# Side-chain changes in a minibinder against a transcription activator effector binding protein

The target is a transcription activator effector binding protein from Alcanivoracaceae.

Target sequence, possibly one domain of the protein: MTEPRVVKQPGRIIAGIQIRTSNELEMRPDDARIPRLWQSFESEKLNEVIPDKAAGSPVYGVYTEYSNGVDGEYSVLAGVEVTDEAKVPEDYVTAVLNAGDYLVFEGQGQLDKIVPETWARVWAYFESADAPERTFETDYEIYESTDKVTLYVGIR

Starting binder sequence: SMLEKVKELANKAAKKAKEKYPGKEIPVDFLMKLRYVNAIAVANNEEPDEENLEEAYRYLEEFYKKLQ

Modelled complex:
């Protein structure tokens, strides 16, 4: 029922902590890296302590460095927007979200459940012949509340 | 423990999915369901919330039955 819309987004600098993973690794509880990334983000209170956080920044989950689209490895960064990369300590990783067009998907509910379910809708949508081509450059999740996620999927 | 039951069933589901869909042909819906359950398991490693784990187990159990 949800019809995704296209939006133009500016470039942004996101700072946080990063892991490298693949969908195969994420299948098993003992191998999965994304949940541990978020556990670290929360336990270290990075939403509150990352310097130079842009005013009003939501929490971001950034997907970058795809080696082979959905079938390969990719990097995931949990972080917040910063205004000046030079002010971010070397302990944090930064990623640049590409300026460009994004397809937007929204999910509402328990975040641990709705985030993967929203990604499933993304994948189902892009199976259609009418779907635009994904860039696989930068894709991201925005967490503005405790029960909503918005996915931004880069398109050509 | 409930955590151990969730992990055990999640591992069984992952194994069954790989047997049923060898290689990278595993349906994305199955991958996302496992990601949800694995996120719950990791979040509950140190201070388990039994209601949260029971919900995840029930969700996984329904999914696992359809995998068979």
């Amino acid at each position: 029922m949800t019809e995704p819309r296209v939006v133009k987004q500016p470039g942004r600098i996101i700072a946080g902590i990063q892991i490298r993973t693949s969908n195969e690794l994420e299948m098993r509880p003992d191998d999965a890296r994304i949940p541990r990334l978020w556990q670290s983000f929360e336990s270290e209170k990075l939403n509150e302590v990352i310097p130079d956080k842009a005013a009003g920044s939501p929490v971001y989950g950034v997907y970058t460095e795809y080696s082979n689209g959905v079938d390969g490895e990719y990097s995931v960064l949990a972080g917040v927007e910063v205004t000046d990369e030079a002010k971010v300590p070397e302990d944090y990783v930064t990623a640049v979200l590409n300026a460009g067009d994004y397809l937007v998907f929204e999910g509402q509910g328990q975040l641990d459940k709705i985030v993967p379910e929203t990604w499933a809708r993304v994948w189902a949508y892009f199976e259609s012949a009418d779907a635009p081509e994904r860039t696989f450059e930068t894709d991201y999740e925005i967490y503005e509340s405790t029960d909503k996620v918005t996915l931004y999927v880069g398109i050509r | 423990s409930m955590l151990e039951k969730v992990k055990e069933l999640a591992n069984k589901a992952a194994k069954k999915a790989k047997e049923k869909y060898p290689g990278k042909e595993i349906p994305v819906d199955f991958l996302m369901k496992l990601r949800y359950v694995n996120a719950i398991a990791v979040a509950n490693n140190e201070e388990p919330d039994e209601e949260n784990l029971e919900e995840a187990y029930r969700y996984l159990e329904e999914f696992y039955k359809k995998l068979q």

Every structure and outcome here is a computer prediction, not a laboratory measurement.

## N38V

The starting binder serves as the parent sequence, the best design so far, against which a mutant is judged. Its N38, in helix 2, hydrogen-bonds to the backbone of target E26 and M27 and rests against P29. Were the binder to take on N38V, the predicted result would be a large loss of binding.

The mutant cannot be placed reliably on the target. Valine has no side-chain amide, so the likely cause is the loss of the hydrogen bonds to the target's backbone. The parent sequence keeps N38.

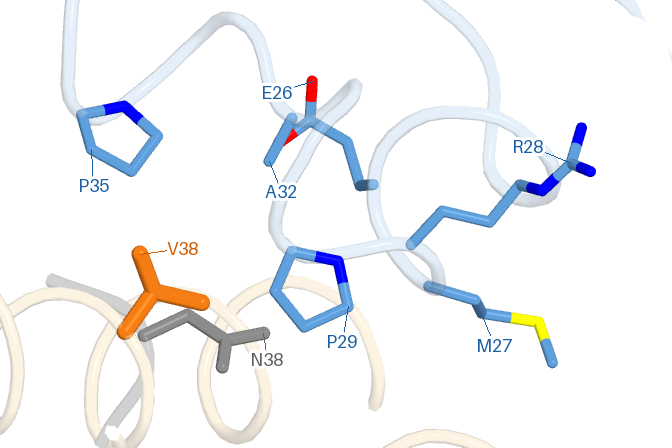
N38V, with the old side chain in gray, the new one in orange, and target residues including E26, M27 and P29 in blue. Throughout, dashed lines are the polar contacts of just the one model drawn; a bond that most other predictions lack is treated as absent in the text.

## N11E and K18L

Both changes fall in binder helix 1. N11 touches target P29, while K18 forms a salt bridge with target E24 and lies against M27. Once N11E and K18L are made, the binder is expected to grip the target far more loosely than the parent sequence does.

No dependable bound arrangement emerges. Leucine cannot pair with target E24, and the new glutamate adds negative charge near an already acidic stretch of the target. Either could be responsible, and neither is kept.

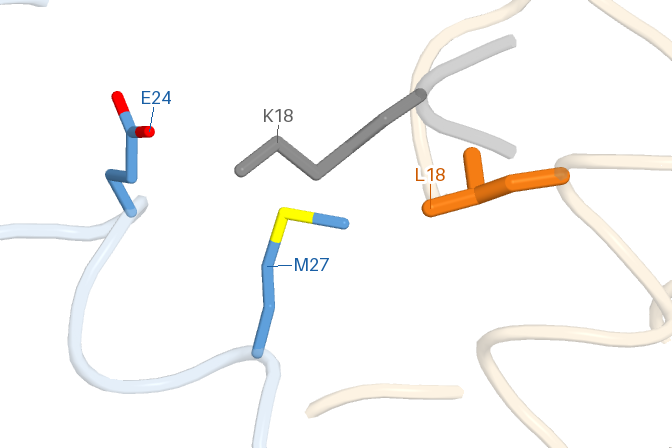
K18L beside target E24 and M27, with the mutant laid onto the earlier design's pose.

## N11E and Y59F

This mutant changes binder N11, next to target P29, together with Y59 in helix 3, which leans on target K113. Its predicted affinity for the target decreases.

The binder's position is again uncertain. The added charge at position 11 or the missing tyrosine hydroxyl at 59 may matter, but the pair does not separate them. The parent sequence stands.

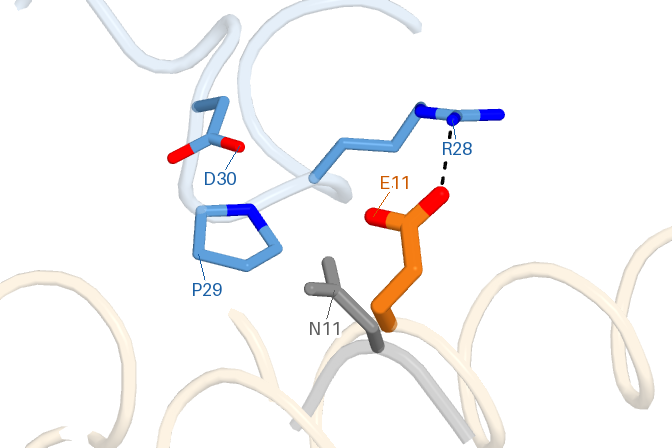
N11E with target R28, P29 and D30.

## L31M and M32V

In binder helix 2, L31 contacts target N23, M27 and W123, and its neighbor M32 covers target P116, A120 and W123. On this prediction, L31M with M32V would make binding little different.

V32 keeps the partners of the methionine it replaces, whereas M31 touches only target N23. Both substitutes are hydrophobic, which may be enough for this largely nonpolar patch. With no gain, neither is carried forward.

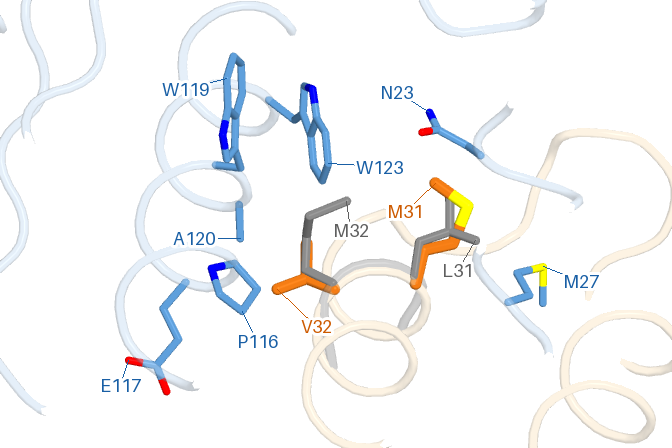
L31M and M32V among target residues including N23, M27, P116, A120 and W123.

## K15D

Binder K15, in helix 1, has no lasting contact with the target. After K15D, the modelled binder holds on much more tightly than the parent sequence does.

D15 forms a salt bridge with target R28, and binder A14 now also touches that arginine. Reversing the charge probably turns an unwelcoming surface into a partner for R28, outweighing the arginine's new proximity to the positive binder K18. K15D joins the parent sequence.

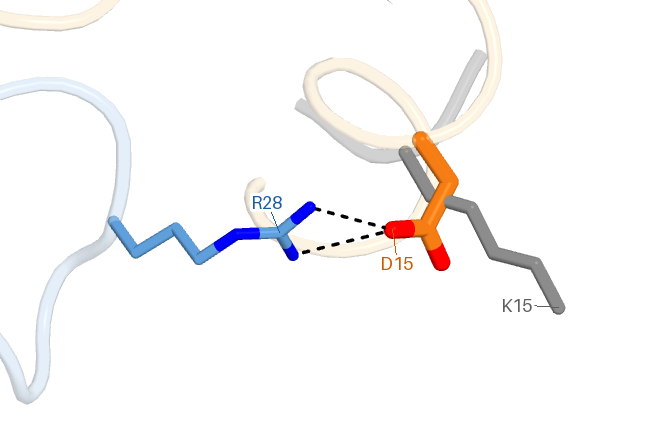
K15D and target R28.

## A43K

A43, in binder helix 2, only grazes target Q39. If A43K is applied, binding is predicted to go up.

K43 forms a salt bridge with target D112. The long, positive side chain seems to exploit an acidic group that alanine can neither reach nor complement. The parent sequence now carries K15D and A43K.

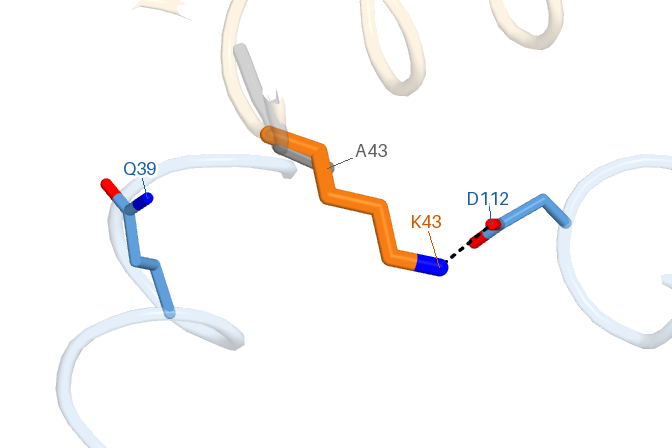
A43K with target Q39 and D112.

## V28P and K43R

At one end of binder helix 2, V28 sits against target W123, and at the other, K43 pairs with target D112. Were the binder to take on V28P and K43R, the computed result would be a severe loss of binding.

P28 touches target A120 and W123, and R43 keeps the salt bridge. Elsewhere, however, binder N11 and R35 lose their hydrogen bonds to target R28 and Y63, respectively, and binder A39 leaves target P35. Proline's constrained backbone or arginine's larger tip may shift how the helix sits. Both changes are dropped.

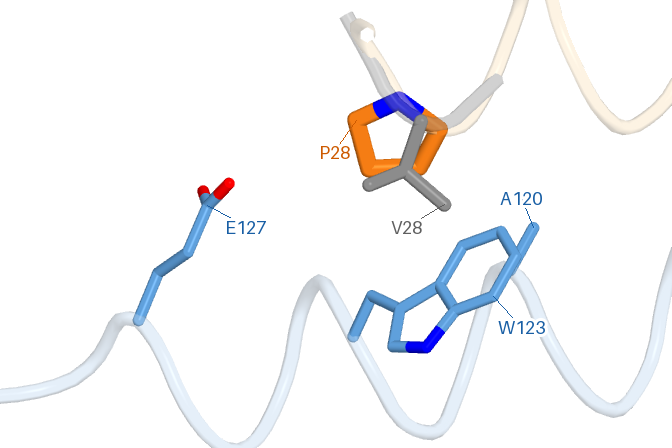
V28P near target A120, W123 and E127.

## D15W

This change puts a large aromatic ring in place of binder D15, the salt-bridge partner of target R28. Once D15W is made, the binder is predicted to grip more loosely than the parent sequence does.

W15 finds no consistent partner, although binder K24 picks up a contact with target D71. Taken with the lysine seen here earlier, this suggests that the position contributes through negative charge rather than size. D15 stays.

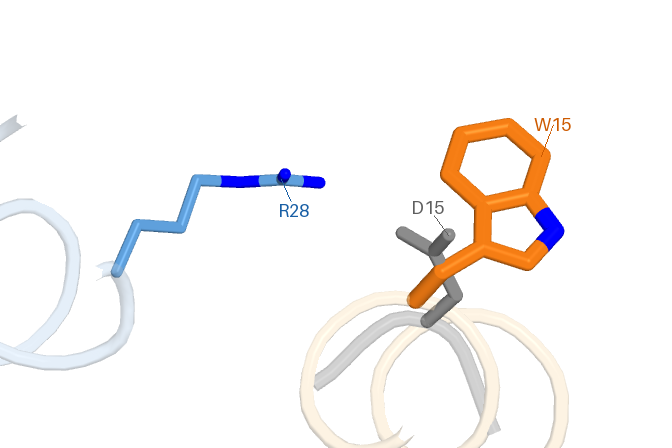
D15W and target R28.

## L31N and Y59F

In the parent sequence, L31 lies against target N23 and M27, and Y59 against target K113. With L31N and Y59F, the predicted affinity decreases sharply.

The prediction does not settle on a bound position. Asparagine is close to leucine in size but polar, so it may suit the nonpolar target M27 poorly, whereas a mutant with methionine at 31 holds level. Y59F could share the blame, and neither change is retained.

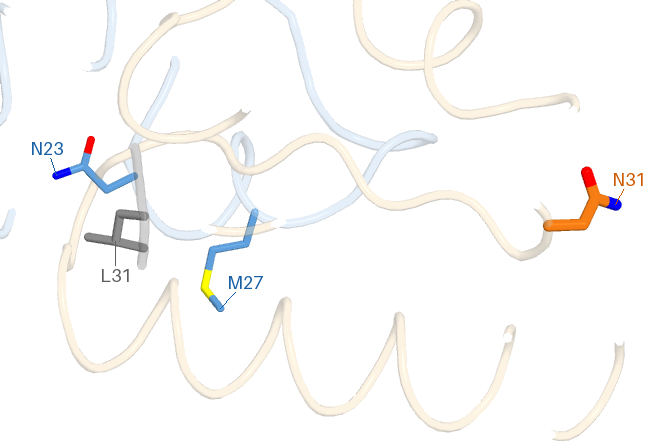
L31N beside target N23 and M27, with the mutant overlaid on the earlier design's pose.

## N38Y

Binder N38 hydrogen-bonds to the backbone of target E26 and M27, and in the current parent sequence it touches both R28 and P29. On this prediction, N38Y would make binding much weaker.

Y38 keeps the bond to target M27 and spreads over M27, R28, P29 and A32, but the bond to E26 is gone. Binder N11, I26 and L31 gain contacts, while A39, I40 and V42 lose theirs with target P35, D112 and R36, respectively. The bulky ring probably props that end of helix 2 away from the target. N38 remains.

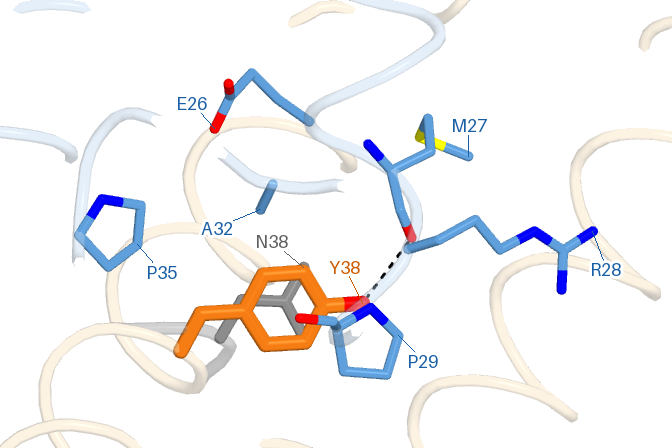
N38Y among target E26, M27, R28, P29, A32 and P35.

## N38Q

Glutamine carries the same amide that binder N38 offers to the backbone of target E26 and M27, on a side chain one carbon longer. After N38Q, the binder is expected to hold on far more loosely than the parent sequence does.

Q38 bonds to target M27 but not E26, and touches R28, P29 and A32. Binder A39 again parts from target P35. Valine, tyrosine and glutamine together imply that the site needs both an amide and a short reach, and the parent sequence keeps its asparagine.

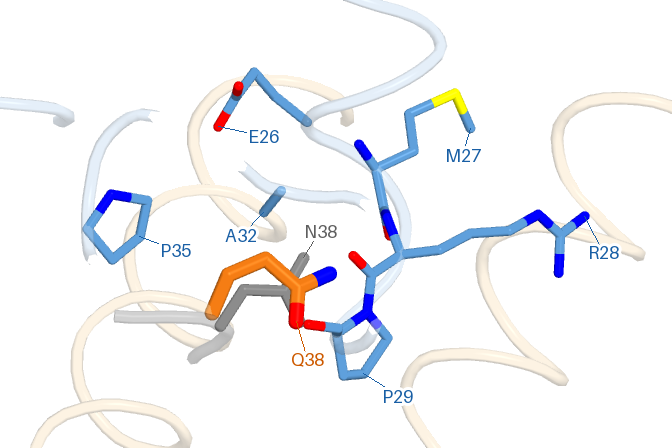
N38Q with target E26, M27, R28, P29, A32 and P35.

## V42D

V42, in binder helix 2, nestles against target P35 and R36. If V42D is applied, predicted binding goes down steeply.

D42 still touches target P35 but forms no salt bridge with R36. Binder N38 loses target R28 and binder A39 loses target P35, although K43 adds contact with target D112. The likely cost is a charge pressed against a proline ring without a partner: a nearby arginine does not guarantee a salt bridge. V42 is kept.

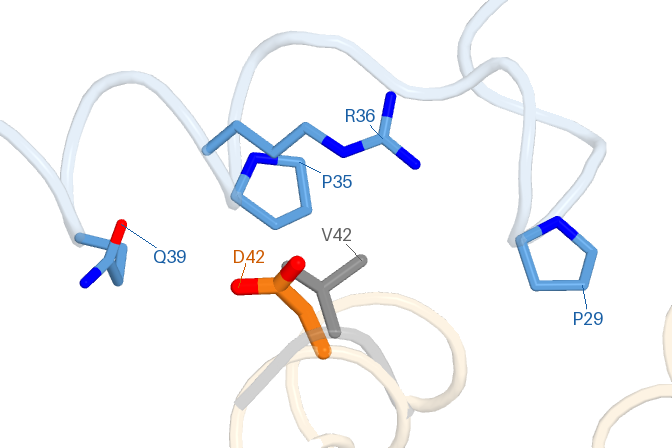
V42D with target P29, P35, R36 and Q39.

## A14W

The small A14 of binder helix 1 faces target M27 and R28. Were the binder to take on A14W, the expected result would be essentially no change in binding.

W14 has the same partners, but its surroundings rearrange. Binder I26 and L34 lose target M27, binder R35 trades target Y63 for N23 and E26, and binder V28 gains target A120. These gains and losses may cancel, and the change is not adopted.

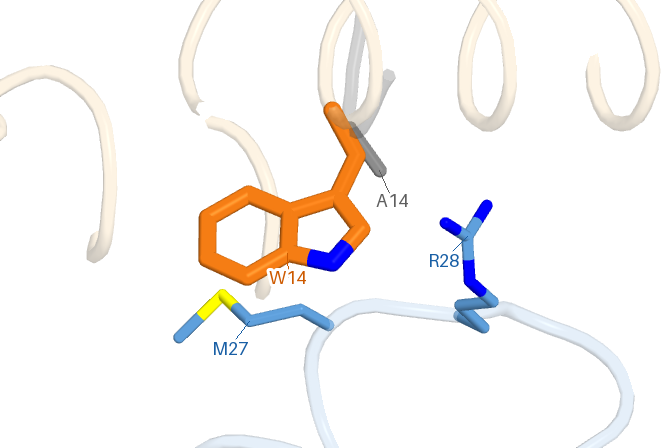
A14W with target M27 and R28.

## Y36D and V42L

On binder helix 2, Y36 lies across target D112 and K113, and V42 meets target P35 and R36. Once Y36D and V42L are made, the modelled grip is far looser than that of the parent sequence.

There is no trustworthy complex to inspect. Aspartate removes a broad ring and could repel target D112, while leucine may be too large for the space that valine fills. The effects cannot be separated, and both changes are set aside.

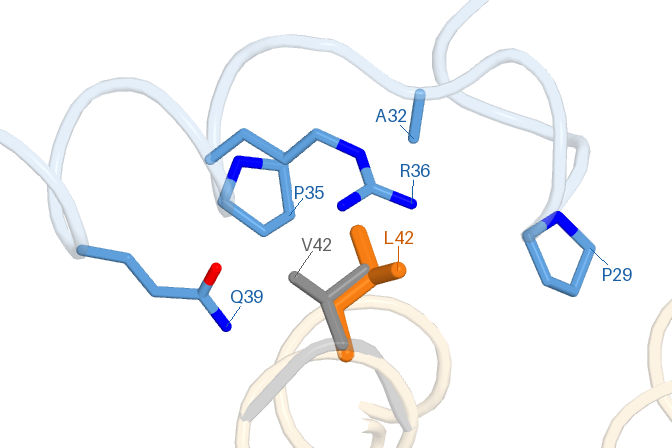
V42L among target P29, A32, P35, R36 and Q39.

## E25Y and R35E

E25, in a binder loop, sits near the likewise negative target D71, and R35 in helix 2 hydrogen-bonds to target Y63. For the mutant with E25Y and R35E, the computed affinity decreases.

Y25 makes no stable contact, though binder K24 now touches target D71. E35 lacks the bond to target Y63 and lies against target E26. Placing one acid beside another may cost more than relieving the loop's repulsion gains, but neither change is tested alone. The parent sequence is unchanged.

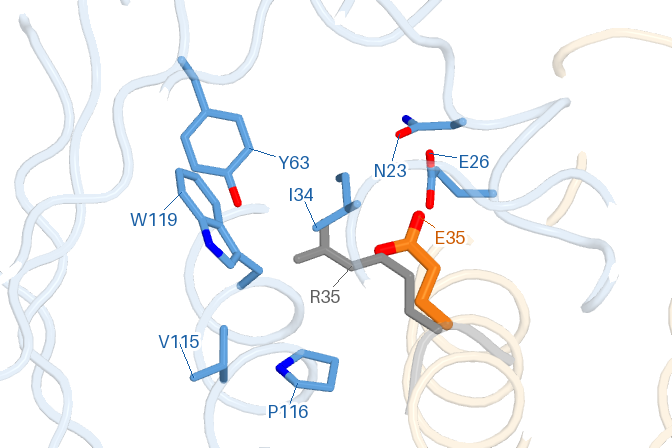
R35E with target residues including N23, E26, I34 and Y63.

## A10L and N45E

Binder A10, in helix 1, touches target P29, while the loop residue N45 has no regular partner. On this prediction, A10L with N45E would leave binding about the same.

L10 still meets target P29. E45 forms a salt bridge with target R36 but also approaches target D30, so attraction and repulsion may offset each other. New contacts from binder K24 to target D71 and binder V28 to target A120 bring no evident benefit. Neither change is kept.

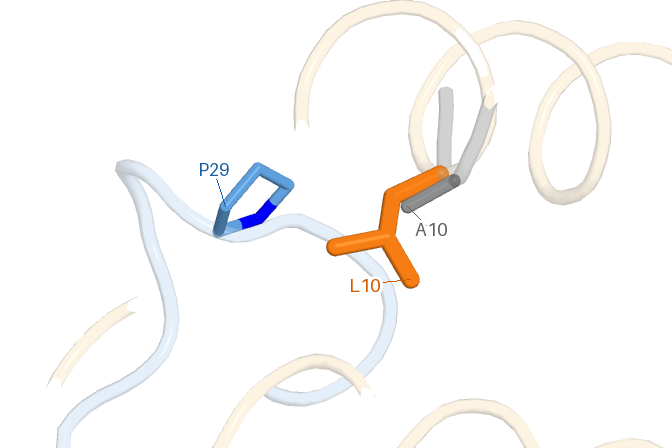
A10L and target P29.

## L34F and N52E

L34 in binder helix 2 rests on target M27, and N52 in helix 3 just brushes target Q110. After L34F and N52E, the binder is predicted to hold on more tightly than the parent sequence does.

F34 stays on target M27, and aromatic rings often pair well with methionine. E52 hydrogen-bonds to target Q110, despite lying near the negative D112, and binder R35 gains contact with target E26 and I34. The benefit could come from either change or both, and both enter the parent sequence.

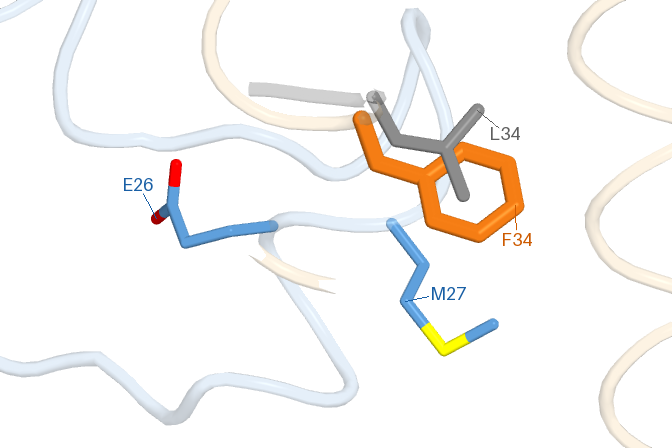
L34F with target E26 and M27.

## N11E and Y36F

In the parent sequence, N11 now hydrogen-bonds with target R28, and Y36 covers target D112 and K113. If N11E and Y36F are applied, binding is expected to go down.

F36 keeps the tyrosine's partners. E11 touches target P29 and forms a salt bridge with R28, but comes close to the negative D30, and binder R35 loses target E26. Repulsion from D30 would fit all three mutants containing N11E, although each has a second change. The pair is not carried forward.

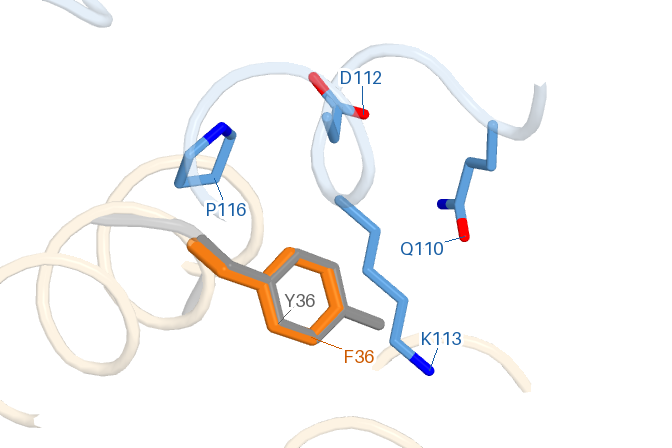
Y36F with target Q110, D112, K113 and P116.

## A39M

A39, in binder helix 2, sits against target P35. Were the binder to take on A39M, the predicted result would be no appreciable change in binding.

M39 keeps target P35 and extends to D112, while binder V42 loses a backbone hydrogen bond with target Q39. The flexible methionine seems to find room, but only exchanges one contact for another. A39 stays.

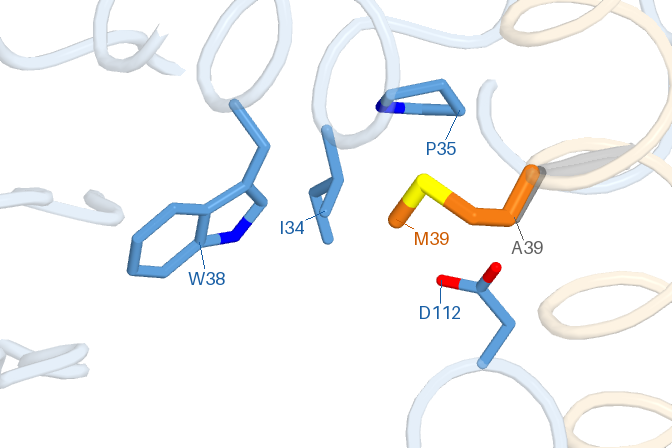
A39M among target I34, P35, W38 and D112.

## The resulting design

The best design carries K15D, L34F, A43K and N52E. It is predicted to bind far better than the starting binder, and its interface is modelled with confidence.

Final sequence: SMLEKVKELANKAADKAKEKYPGKEIPVDFLMKFRYVNAIAVKNNEEPDEEELEEAYRYLEEFYKKLQ

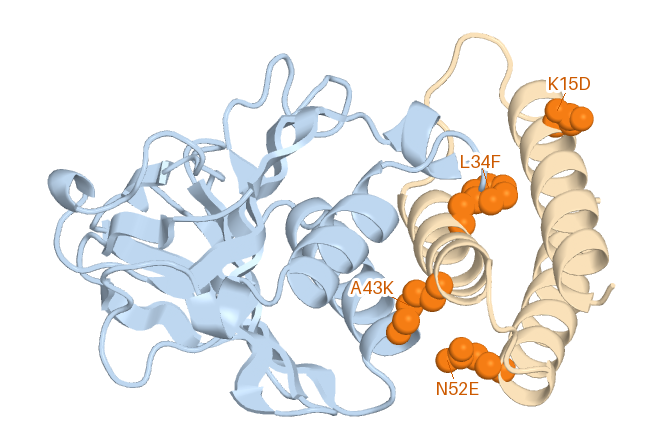
The whole final complex, with the target in pale blue, the binder in pale orange, and the side chains that differ from the start as orange spheres.

## What this target wants from a binder

The predictions favor a binder whose helix 2 lies close against the target, with asparagine at position 38 bonding to the backbone of target E26 and M27. They also favor nonpolar side chains at binder 39 and 42 against target P35. The contact from A39 disappears in several of the weakest predicted binders.

Target M27 appears to want hydrophobic cover, supplied by binder A14, I26, L31 and F34. Binder V28 and M32 cover the patch around target P116, A120 and W123, and the rings of binder Y36 and Y59 lie along target K113. Mutants with extra bulk at binder 10, 14 or 39 show no predicted gain.

Around this center, the predictions favor complementary charges: binder D15 for target R28, binder K43 for target D112, and probably binder K18 for target E24. Binder E52, bonding to target Q110, is favored in combination with F34.

The clearest things to avoid are replacing binder N38, putting an acid at 42 and giving up the acid at 15. Paired changes also caution against proline at 28, a polar residue at 31, and acids at 11, 35 or 36, where the target already has negative charge nearby.